The starting design is a nanobody that sits against a SPOR domain-containing protein from Marinobacter, touching it with all three binding loops (CDR1, CDR2 and CDR3). All structures and binding effects here are computed rather than measured, and they may be mistaken.

Target sequence: MPIGELRAREGWTLQLVAGNYESTVLEVLGRASDGSALEYTVGERQGRQWFMLLYGRFASQAEAQAAARNLPPELGVSNAWARAFRSL

Starting nanobody: QVQLVESGGGMVQPGGSLRLSCAASGFTFSNGEMSWVRRAPGKGPEWVSDIEYVNGHTWYADSVKGRFTISRDNAKNTLYLQMNSLKPEDTALYYCARNDVRGPPGSEHWGQGTQVTVSS

Modelled complex:
């Protein structure tokens, strides 16, 4: 997903993992039995590509934080970061 | 909690070799993107090398390609940097870092560093 389209969205998402390499986000994405809530994008951090795996779309920070506690356990994510889409 | 401890630094003459080690605890080492970063006196941090765990692919800054090799031993939870053909411009504090972020800002971790000094 182009990062500009994600930044234009209203609401909040959960960042599950980020890194300099696409393989890092694909490894977590590949754990999903149902990937329909998952998408990833690429931005820039410190002059390098920065891949971010995102889960869901929520109306508020509180709703995103609540969803973080109920993530599918097969994803292996215990500390997802609730972010506004426009903050990407 | 994540802890990273670097070792293996020292003084060498130009053309010499050193191997740096980074002992990691508090996370599964085989799940991370790991980096070596260096800071020369009076300069900002300079990225040196990465290794990503999924495929074991490695990446190097142009200034060290062909001379430095990053590797890891997952059984020992240890990252290595083999430095050959050292030059005076390689003089710096070297530290390892976990590169991938799996939490809110402030979740990044680094070691305290190990000093490498290359002088004739």
């Amino acid at each position: 997903m182009p990062i500009g389209e994600l930044r234009a969205r209203e609401g909040w998402t959960l960042q599950l993992v980020a890194g300099n390499y696409e393989s890092t986000v694909l490894e977590v994405l590949g754990r999903a039995s149902d990937g329909s809530a998952l998408e990833y994008t690429v931005g820039e951090r410190q002059g390098r590509q920065w891949f971010m795996l995102l889960y869901g779309r929520f109306a508020s920070q509180a709703e995103a934080q609540a969803a973080a506690r109920n993530l599918p356990p097969e994803l292996g994510v215990s500390n997802a970061w609730a972010r506004a889409f426009r903050s990407l | 909690q994540v802890q990273l401890v670097e070792s293996g630094g020292g003084m060498v003459q130009p053309g010499g070799s050193l191997r740096l080690s980074c002992a990691a605890s508090g996370f599964t080492f085989s799940n991370g993107e790991m980096s070596w970063v260096r800071r020369a006196p009076g300069k900002g941090p300079e990225w040196v090398s990465d290794i990503e765990y999924v495929n074991g692919h490695t990446w190097y800054a142009d200034s060290v390609k062909g001379r430095f090799t990053i590797s890891r031993d997952n059984a020992k939870n240890t990252l290595y940097l083999q430095m050959n053909s050292l030059k005076p411009e390689d003089t710096a504090l070297y530290y390892c870092a976990r590169n991938d972020v799996r939490g809110p800002p402030g979740s990044e971790h680094w070691g305290q560093g190990t000093q490498v000094t290359v002088s004739s």

Residues are numbered sequentially along each chain, not by an antibody scheme. The binder's CDR1 and CDR2 gather around target Tyr21 and the helix carrying Ser23, Thr24 and Glu27. CDR3 lies along the target's strands, meeting Val17, Ala18, Trp50 and Trp81. Target Arg45 and Arg48 each pair with an acidic binder residue.

## Threonine at 33

What does E33T do in CDR1, where binder Glu33 rests against target Gly19, Tyr21 and Thr24 and hydrogen-bonds to Thr24 and the backbone of Asn20 and Tyr21?

Predicted affinity falls sharply, and the candidate cannot be placed reliably on the target. Threonine is probably too short to reach the backbone groups that glutamate engages.

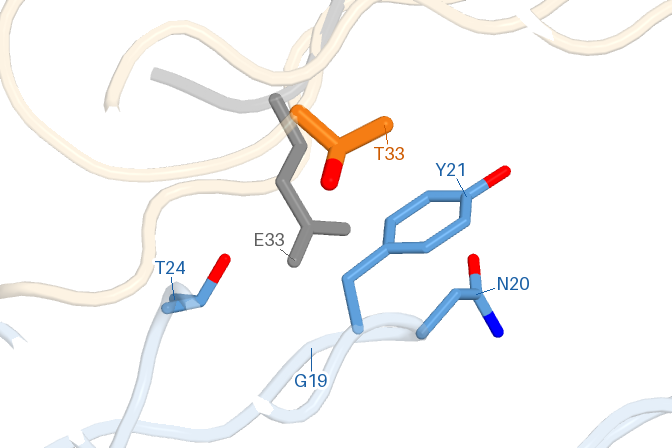
E33T laid onto the earlier pose near target Gly19, Asn20, Tyr21 and Thr24, with the old side chain gray, the new one orange and target residues blue. Each close-up shows one of several predicted models, with close polar atoms joined by dashes; the description keeps to bonds found in a majority of the models.

## Methionine at 107

Binder Ser107 in CDR3 only grazes target Asn79, so how does S107M fare?

The mutation is predicted to diminish binding, and the model settles on no clear arrangement. Serine's faint contact does not explain this, though methionine may be too bulky for the loop.

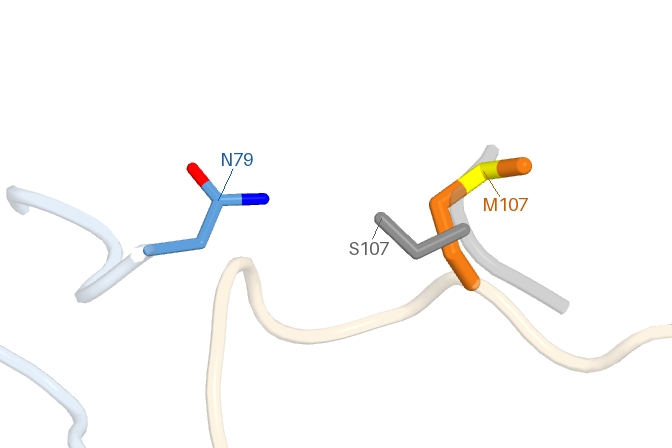
S107M laid onto the earlier pose, beside target Asn79.

## Arginine at 53

What happens when Y53R replaces binder Tyr53, a CDR2 residue lying against target Glu27?

Predicted affinity decreases. Arginine could in principle pair with glutamate, but no dependable structure emerges to support that. The flexible chain may fit the helix less well than the ring, or be repelled by nearby target Arg31.

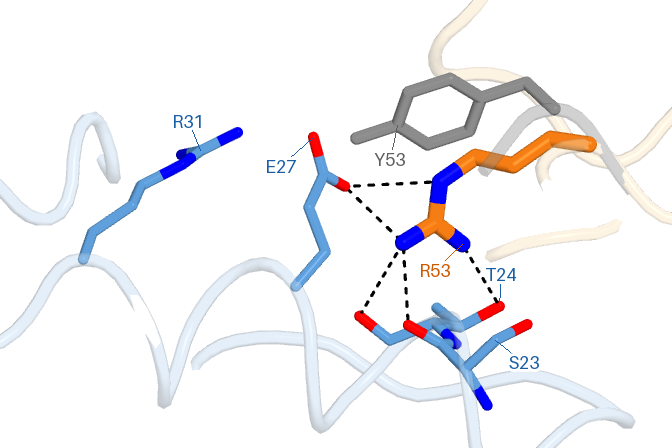
Y53R with target Ser23, Thr24, Glu27 and Arg31.

## Alanine at 50

Binder Asp50 in CDR2 touches and hydrogen-bonds to target Tyr21 and forms a salt bridge with target Arg48. What follows from D50A?

Predicted affinity falls steeply, leaving the binding geometry uncertain. Alanine's methyl group can supply neither the hydrogen bond nor the charge pair, which likely accounts for the loss.

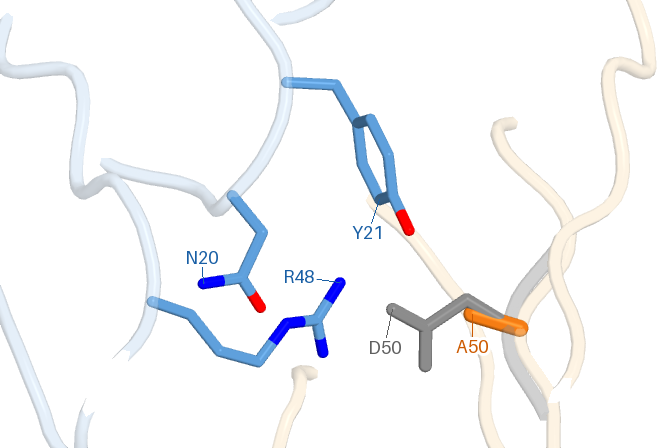
D50A overlaid on the earlier pose, with target Asn20, Tyr21 and Arg48.

## Histidine at 99

How does the design respond to N99H, at the CDR3 position where binder Asn99 hydrogen-bonds to target Asn20?

There is a large decrease in predicted affinity, with no trustworthy model of the complex. Histidine can also form hydrogen bonds, but its larger ring may not fit the space that asparagine occupies.

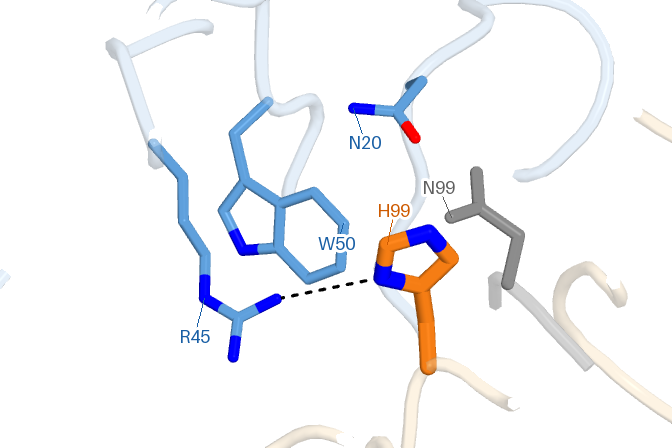
N99H with target Asn20, Arg45 and Trp50.

## Glutamine at 33

What about E33Q, which keeps the length of binder Glu33 but removes its charge where it hydrogen-bonds to target Asn20, Tyr21 and Thr24?

Predicted affinity falls, though less than with threonine, and the new contacts are unresolved. Together the two mutations suggest that both reach and charge matter, a carboxylate being a particularly good acceptor for backbone NH groups.

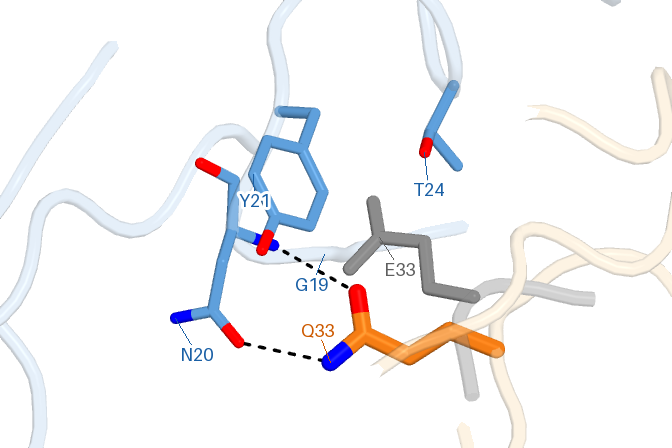
E33Q with target Gly19, Asn20, Tyr21 and Thr24.

## Valine at 104

Binder Pro104 in CDR3 sits against target Trp81. What is the effect of P104V?

It is predicted to diminish binding, and the candidate's placement is unclear. Valine is also nonpolar, so the loss may reflect proline's particular shape, which stacks well on aromatic rings and restrains the loop.

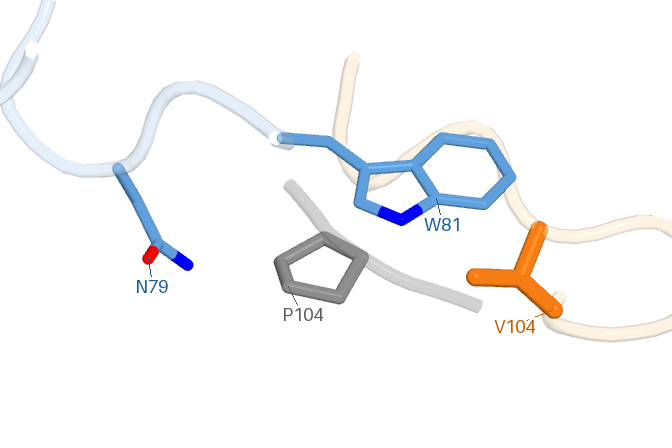
P104V laid onto the earlier pose, near target Asn79 and Trp81.

## Asparagine at 53

What if Y53N puts a small, neutral amide where binder Tyr53 leans on target Glu27?

Predicted affinity stays about level, and the mutation is not carried forward. Asn53 makes a hydrogen bond to target Thr24. Elsewhere, binder Glu33 and Trp47 lose their packing with target Thr24 and Arg48 respectively, and binder Asn99 loses its hydrogen bond to target Asn20. The gain and losses may roughly cancel.

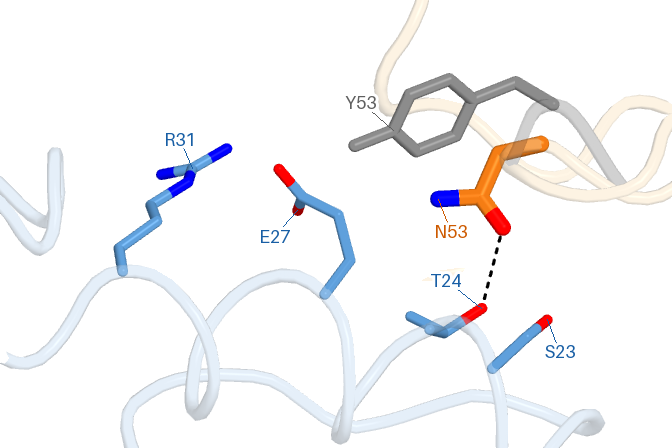
Y53N with target Ser23, Thr24, Glu27 and Arg31.

## Phenylalanine at 101

Binder Val101 in CDR3 touches target Trp50 and shares a backbone-to-backbone hydrogen bond with target Ala18. How does V101F compare?

Predicted affinity decreases, and no convincing complex is modelled. The backbone pairing presumably holds this side chain close to the target, where a phenyl ring may lack room.

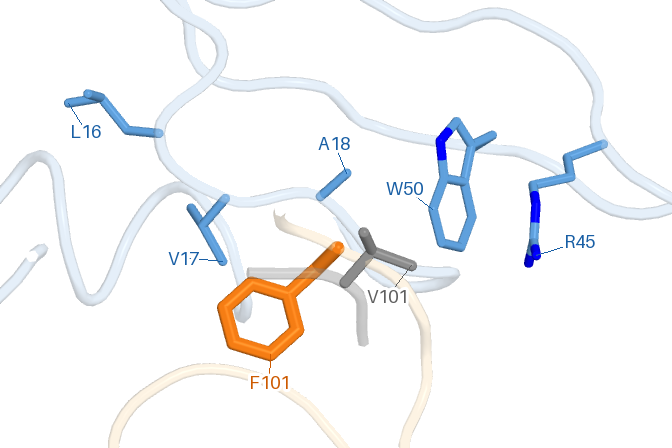
V101F with target Leu16, Val17, Ala18, Arg45 and Trp50.

## Glutamine at 108

What comes of E108Q, given that binder Glu108 in CDR3 forms a salt bridge with target Arg45?

The mutation is predicted to diminish binding greatly, with no reliable placement. Glutamine has nearly the same size and shape as glutamate, which points to the negative charge as the important feature.

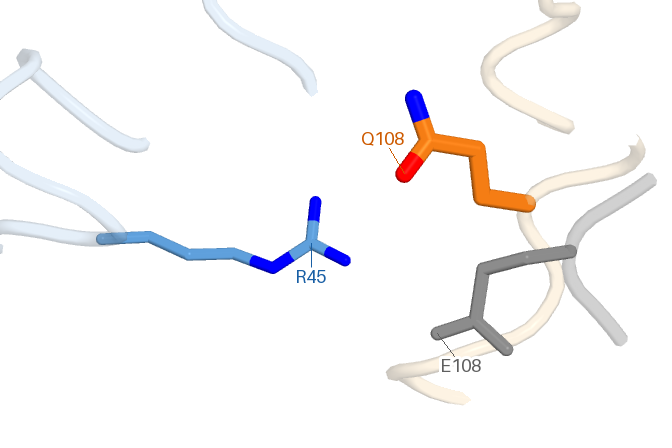
E108Q overlaid on the earlier pose, beside target Arg45.

## Arginine at 50

D50R reverses the charge of binder Asp50, the partner of target Tyr21 and Arg48. Where does that leave the design?

Predicted affinity falls a long way, and the bound arrangement is uncertain. Arginine may crowd the site and repel target Arg48. Since alanine also fares very poorly, losing aspartate's own interactions could be reason enough.

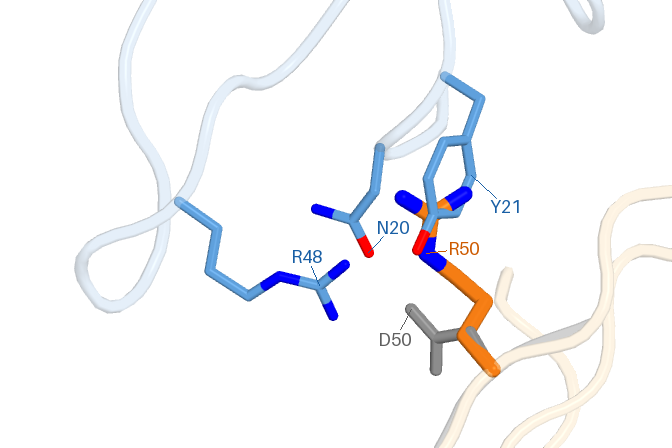
D50R laid onto the earlier pose, with target Asn20, Tyr21 and Arg48.

## Valine at 55

Binder Asn55 in CDR2 just brushes target Ser23. What does N55V change?

Predicted affinity decreases sharply, and the model cannot position the candidate with confidence. So light a contact does not explain the drop. Asparagine often supports tight turns that branched valine tolerates poorly, so the loop's shape may be at stake.

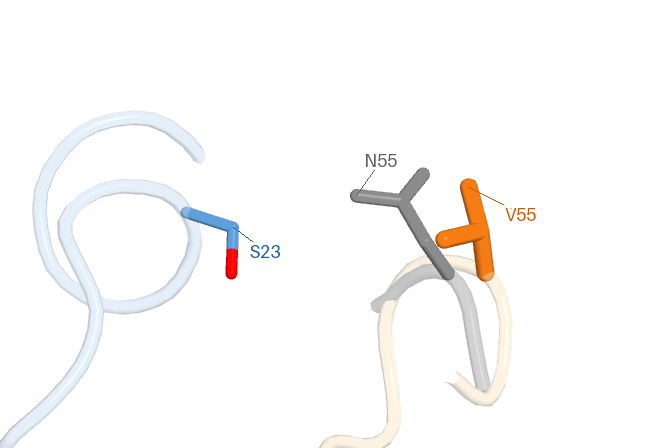
N55V overlaid on the earlier pose, near target Ser23.

## Aspartate at 59

What happens when W59D swaps binder Trp59, a large CDR2 residue resting against target Tyr21, for a small acid?

Predicted affinity rises greatly, and this candidate replaces the start as the best design so far. Asp59 makes a backbone-mediated hydrogen bond with target Tyr21 and a salt bridge with target Arg48. A compact, negative side chain likely suits this polar, positively charged patch better than a bulky indole.

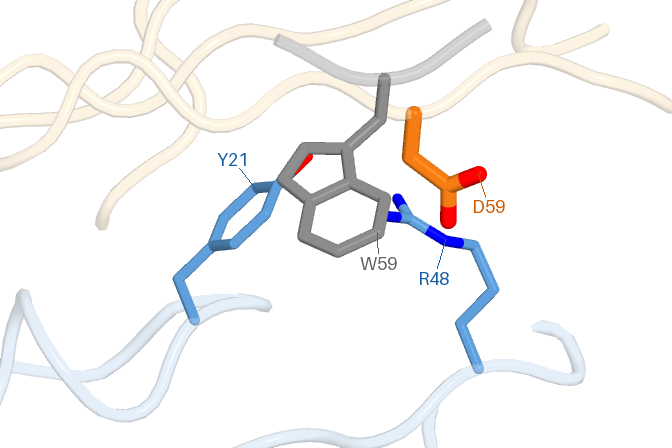
W59D with target Tyr21 and Arg48.

## Arginine at 31

With W59D in place, binder Asn31 in CDR1 touches and hydrogen-bonds to target Glu27. How does N31R fare on that background?

It is predicted to boost binding and joins W59D in the best design so far. Binder Arg31 forms a salt bridge with target Glu27. It also approaches the target's own Arg31, while binder Arg102 is no longer close to that like charge. The new pairing plausibly outweighs any repulsion.

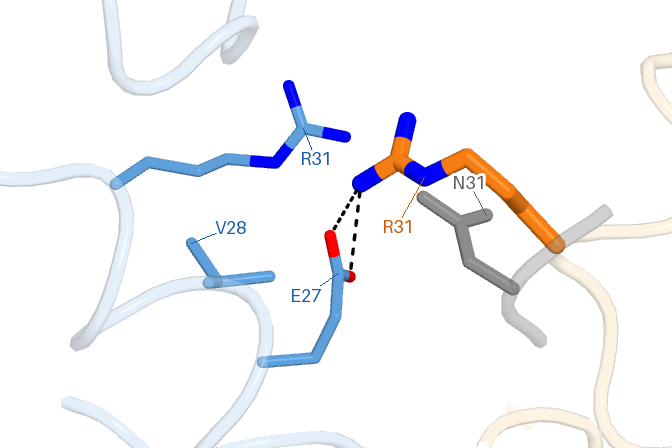
Binder mutation N31R with target Glu27, Val28 and Arg31.

## Tryptophan at 59

In the best design so far, binder Asp59 shows its backbone-mediated hydrogen bond with target Tyr21, though no salt bridge. What does D59W do, restoring tryptophan while keeping N31R?

Predicted affinity falls, so Asp59 stays. Trp59 lies against target Tyr21 without the hydrogen bond, and binder Glu33 and Trp47 lose their packing with target Thr24 and Arg48 respectively. The large ring may nudge neighbouring contacts out of place.

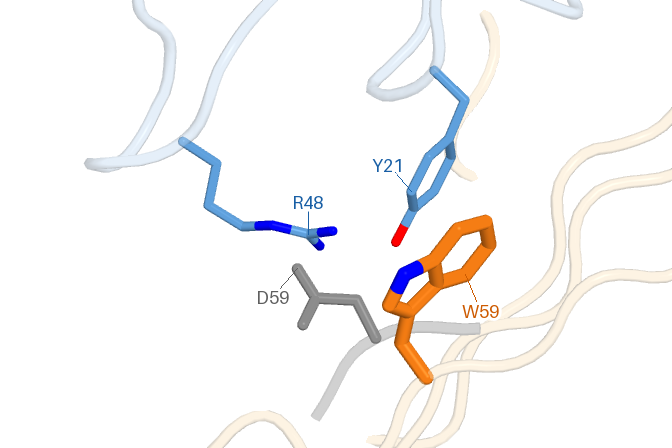
D59W with target Tyr21 and Arg48.

## Asparagine at 57

Binder His57 in CDR2 has only a glancing contact with target Tyr21. What is the result of H57N?

Predicted affinity is essentially unchanged, and His57 is retained. Asn57 meets target Tyr21 just as lightly, which suggests that neither side chain contributes much to the interface.

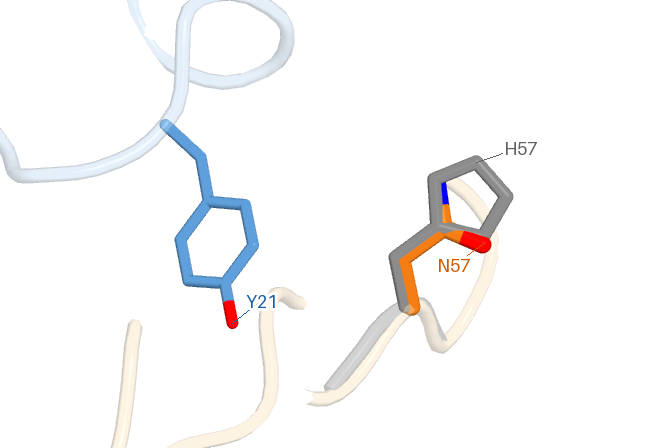
H57N beside target Tyr21.

## Glycine at 102

How does the design respond when R102G removes the side chain of binder Arg102, which lies against target Val17 from CDR3?

Predicted affinity decreases greatly, so Arg102 remains. Gly102 makes a backbone hydrogen bond to target Gln15, but the Val17 contact disappears. Binder Val101 and Glu33 lose their packing with target Trp50 and Thr24 respectively, and binder Arg31 now touches target Arg31. Arginine's long stem probably supplies useful nonpolar contact, while glycine may also loosen the loop.

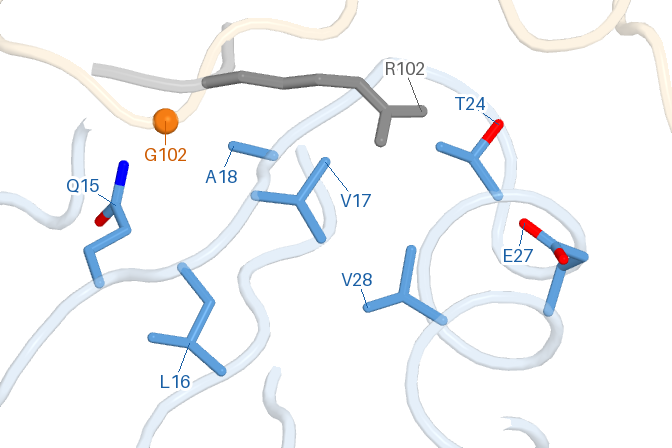
R102G with nearby target residues, including Gln15, Val17, Ala18 and Thr24.

## Arginine at 52

Binder Glu52 in CDR2 rests against target Tyr21 and hydrogen-bonds to target Ser23. What does E52R bring?

A steep fall in predicted affinity follows, with no dependable structure, and Glu52 is kept. Arginine's side chain is longer and cannot accept a hydrogen bond as glutamate's does, so it probably disrupts the fit at the start of the target helix.

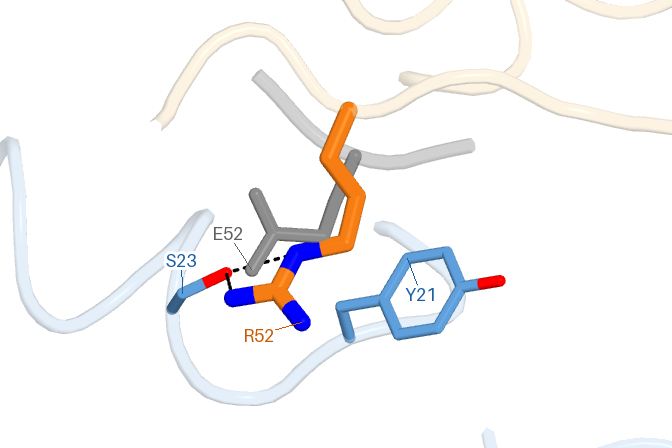
E52R with target Tyr21 and Ser23.

## The resulting design

Which candidate ranks highest overall?

It is the one carrying W59D and N31R, with a confidently modelled interface and predicted affinity far above that of the start.

Its sequence: QVQLVESGGGMVQPGGSLRLSCAASGFTFSRGEMSWVRRAPGKGPEWVSDIEYVNGHTDYADSVKGRFTISRDNAKNTLYLQMNSLKPEDTALYYCARNDVRGPPGSEHWGQGTQVTVSS

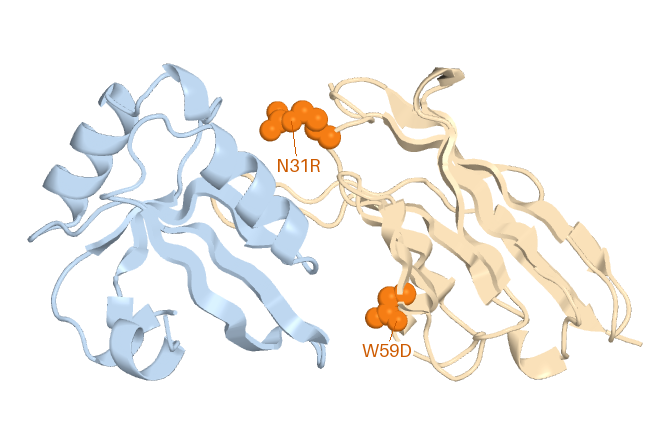
The whole final complex, with the target pale blue, the binder pale orange and the side chains changed by N31R and W59D as orange spheres.

## What the target wants

What do the predictions favor in a binder?

They favor acidic side chains around target Tyr21 and opposite target Arg45 and Arg48. Binder Glu33 reaches the target backbone at Asn20 and Tyr21, Asp50 engages Tyr21 and Arg48, Glu52 bonds to Ser23, and Glu108 pairs with Arg45. At binder position 59, aspartate is preferred to tryptophan with or without N31R, although its salt bridge does not appear in every model. Positive charge is favored at binder position 31, facing target Glu27.

Along the target's strands and the adjoining loop, the predictions favor a close fit from CDR3. That means compact Val101 against target Trp50, the long chain of Arg102 over target Val17, the ring of Pro104 on target Trp81, and the small amide of Asn99 at target Asn20.

They disfavor removing the charge at binder positions 33, 50 or 108, placing arginine at 50, 52 or 53, adding bulk at 99, 101 or 107, and using glycine at 102 or valine at 104. Binder Asn55 is also worth keeping despite its slight contact. Positions 53 and 57 offer some freedom, each accepting asparagine with little change in predicted affinity.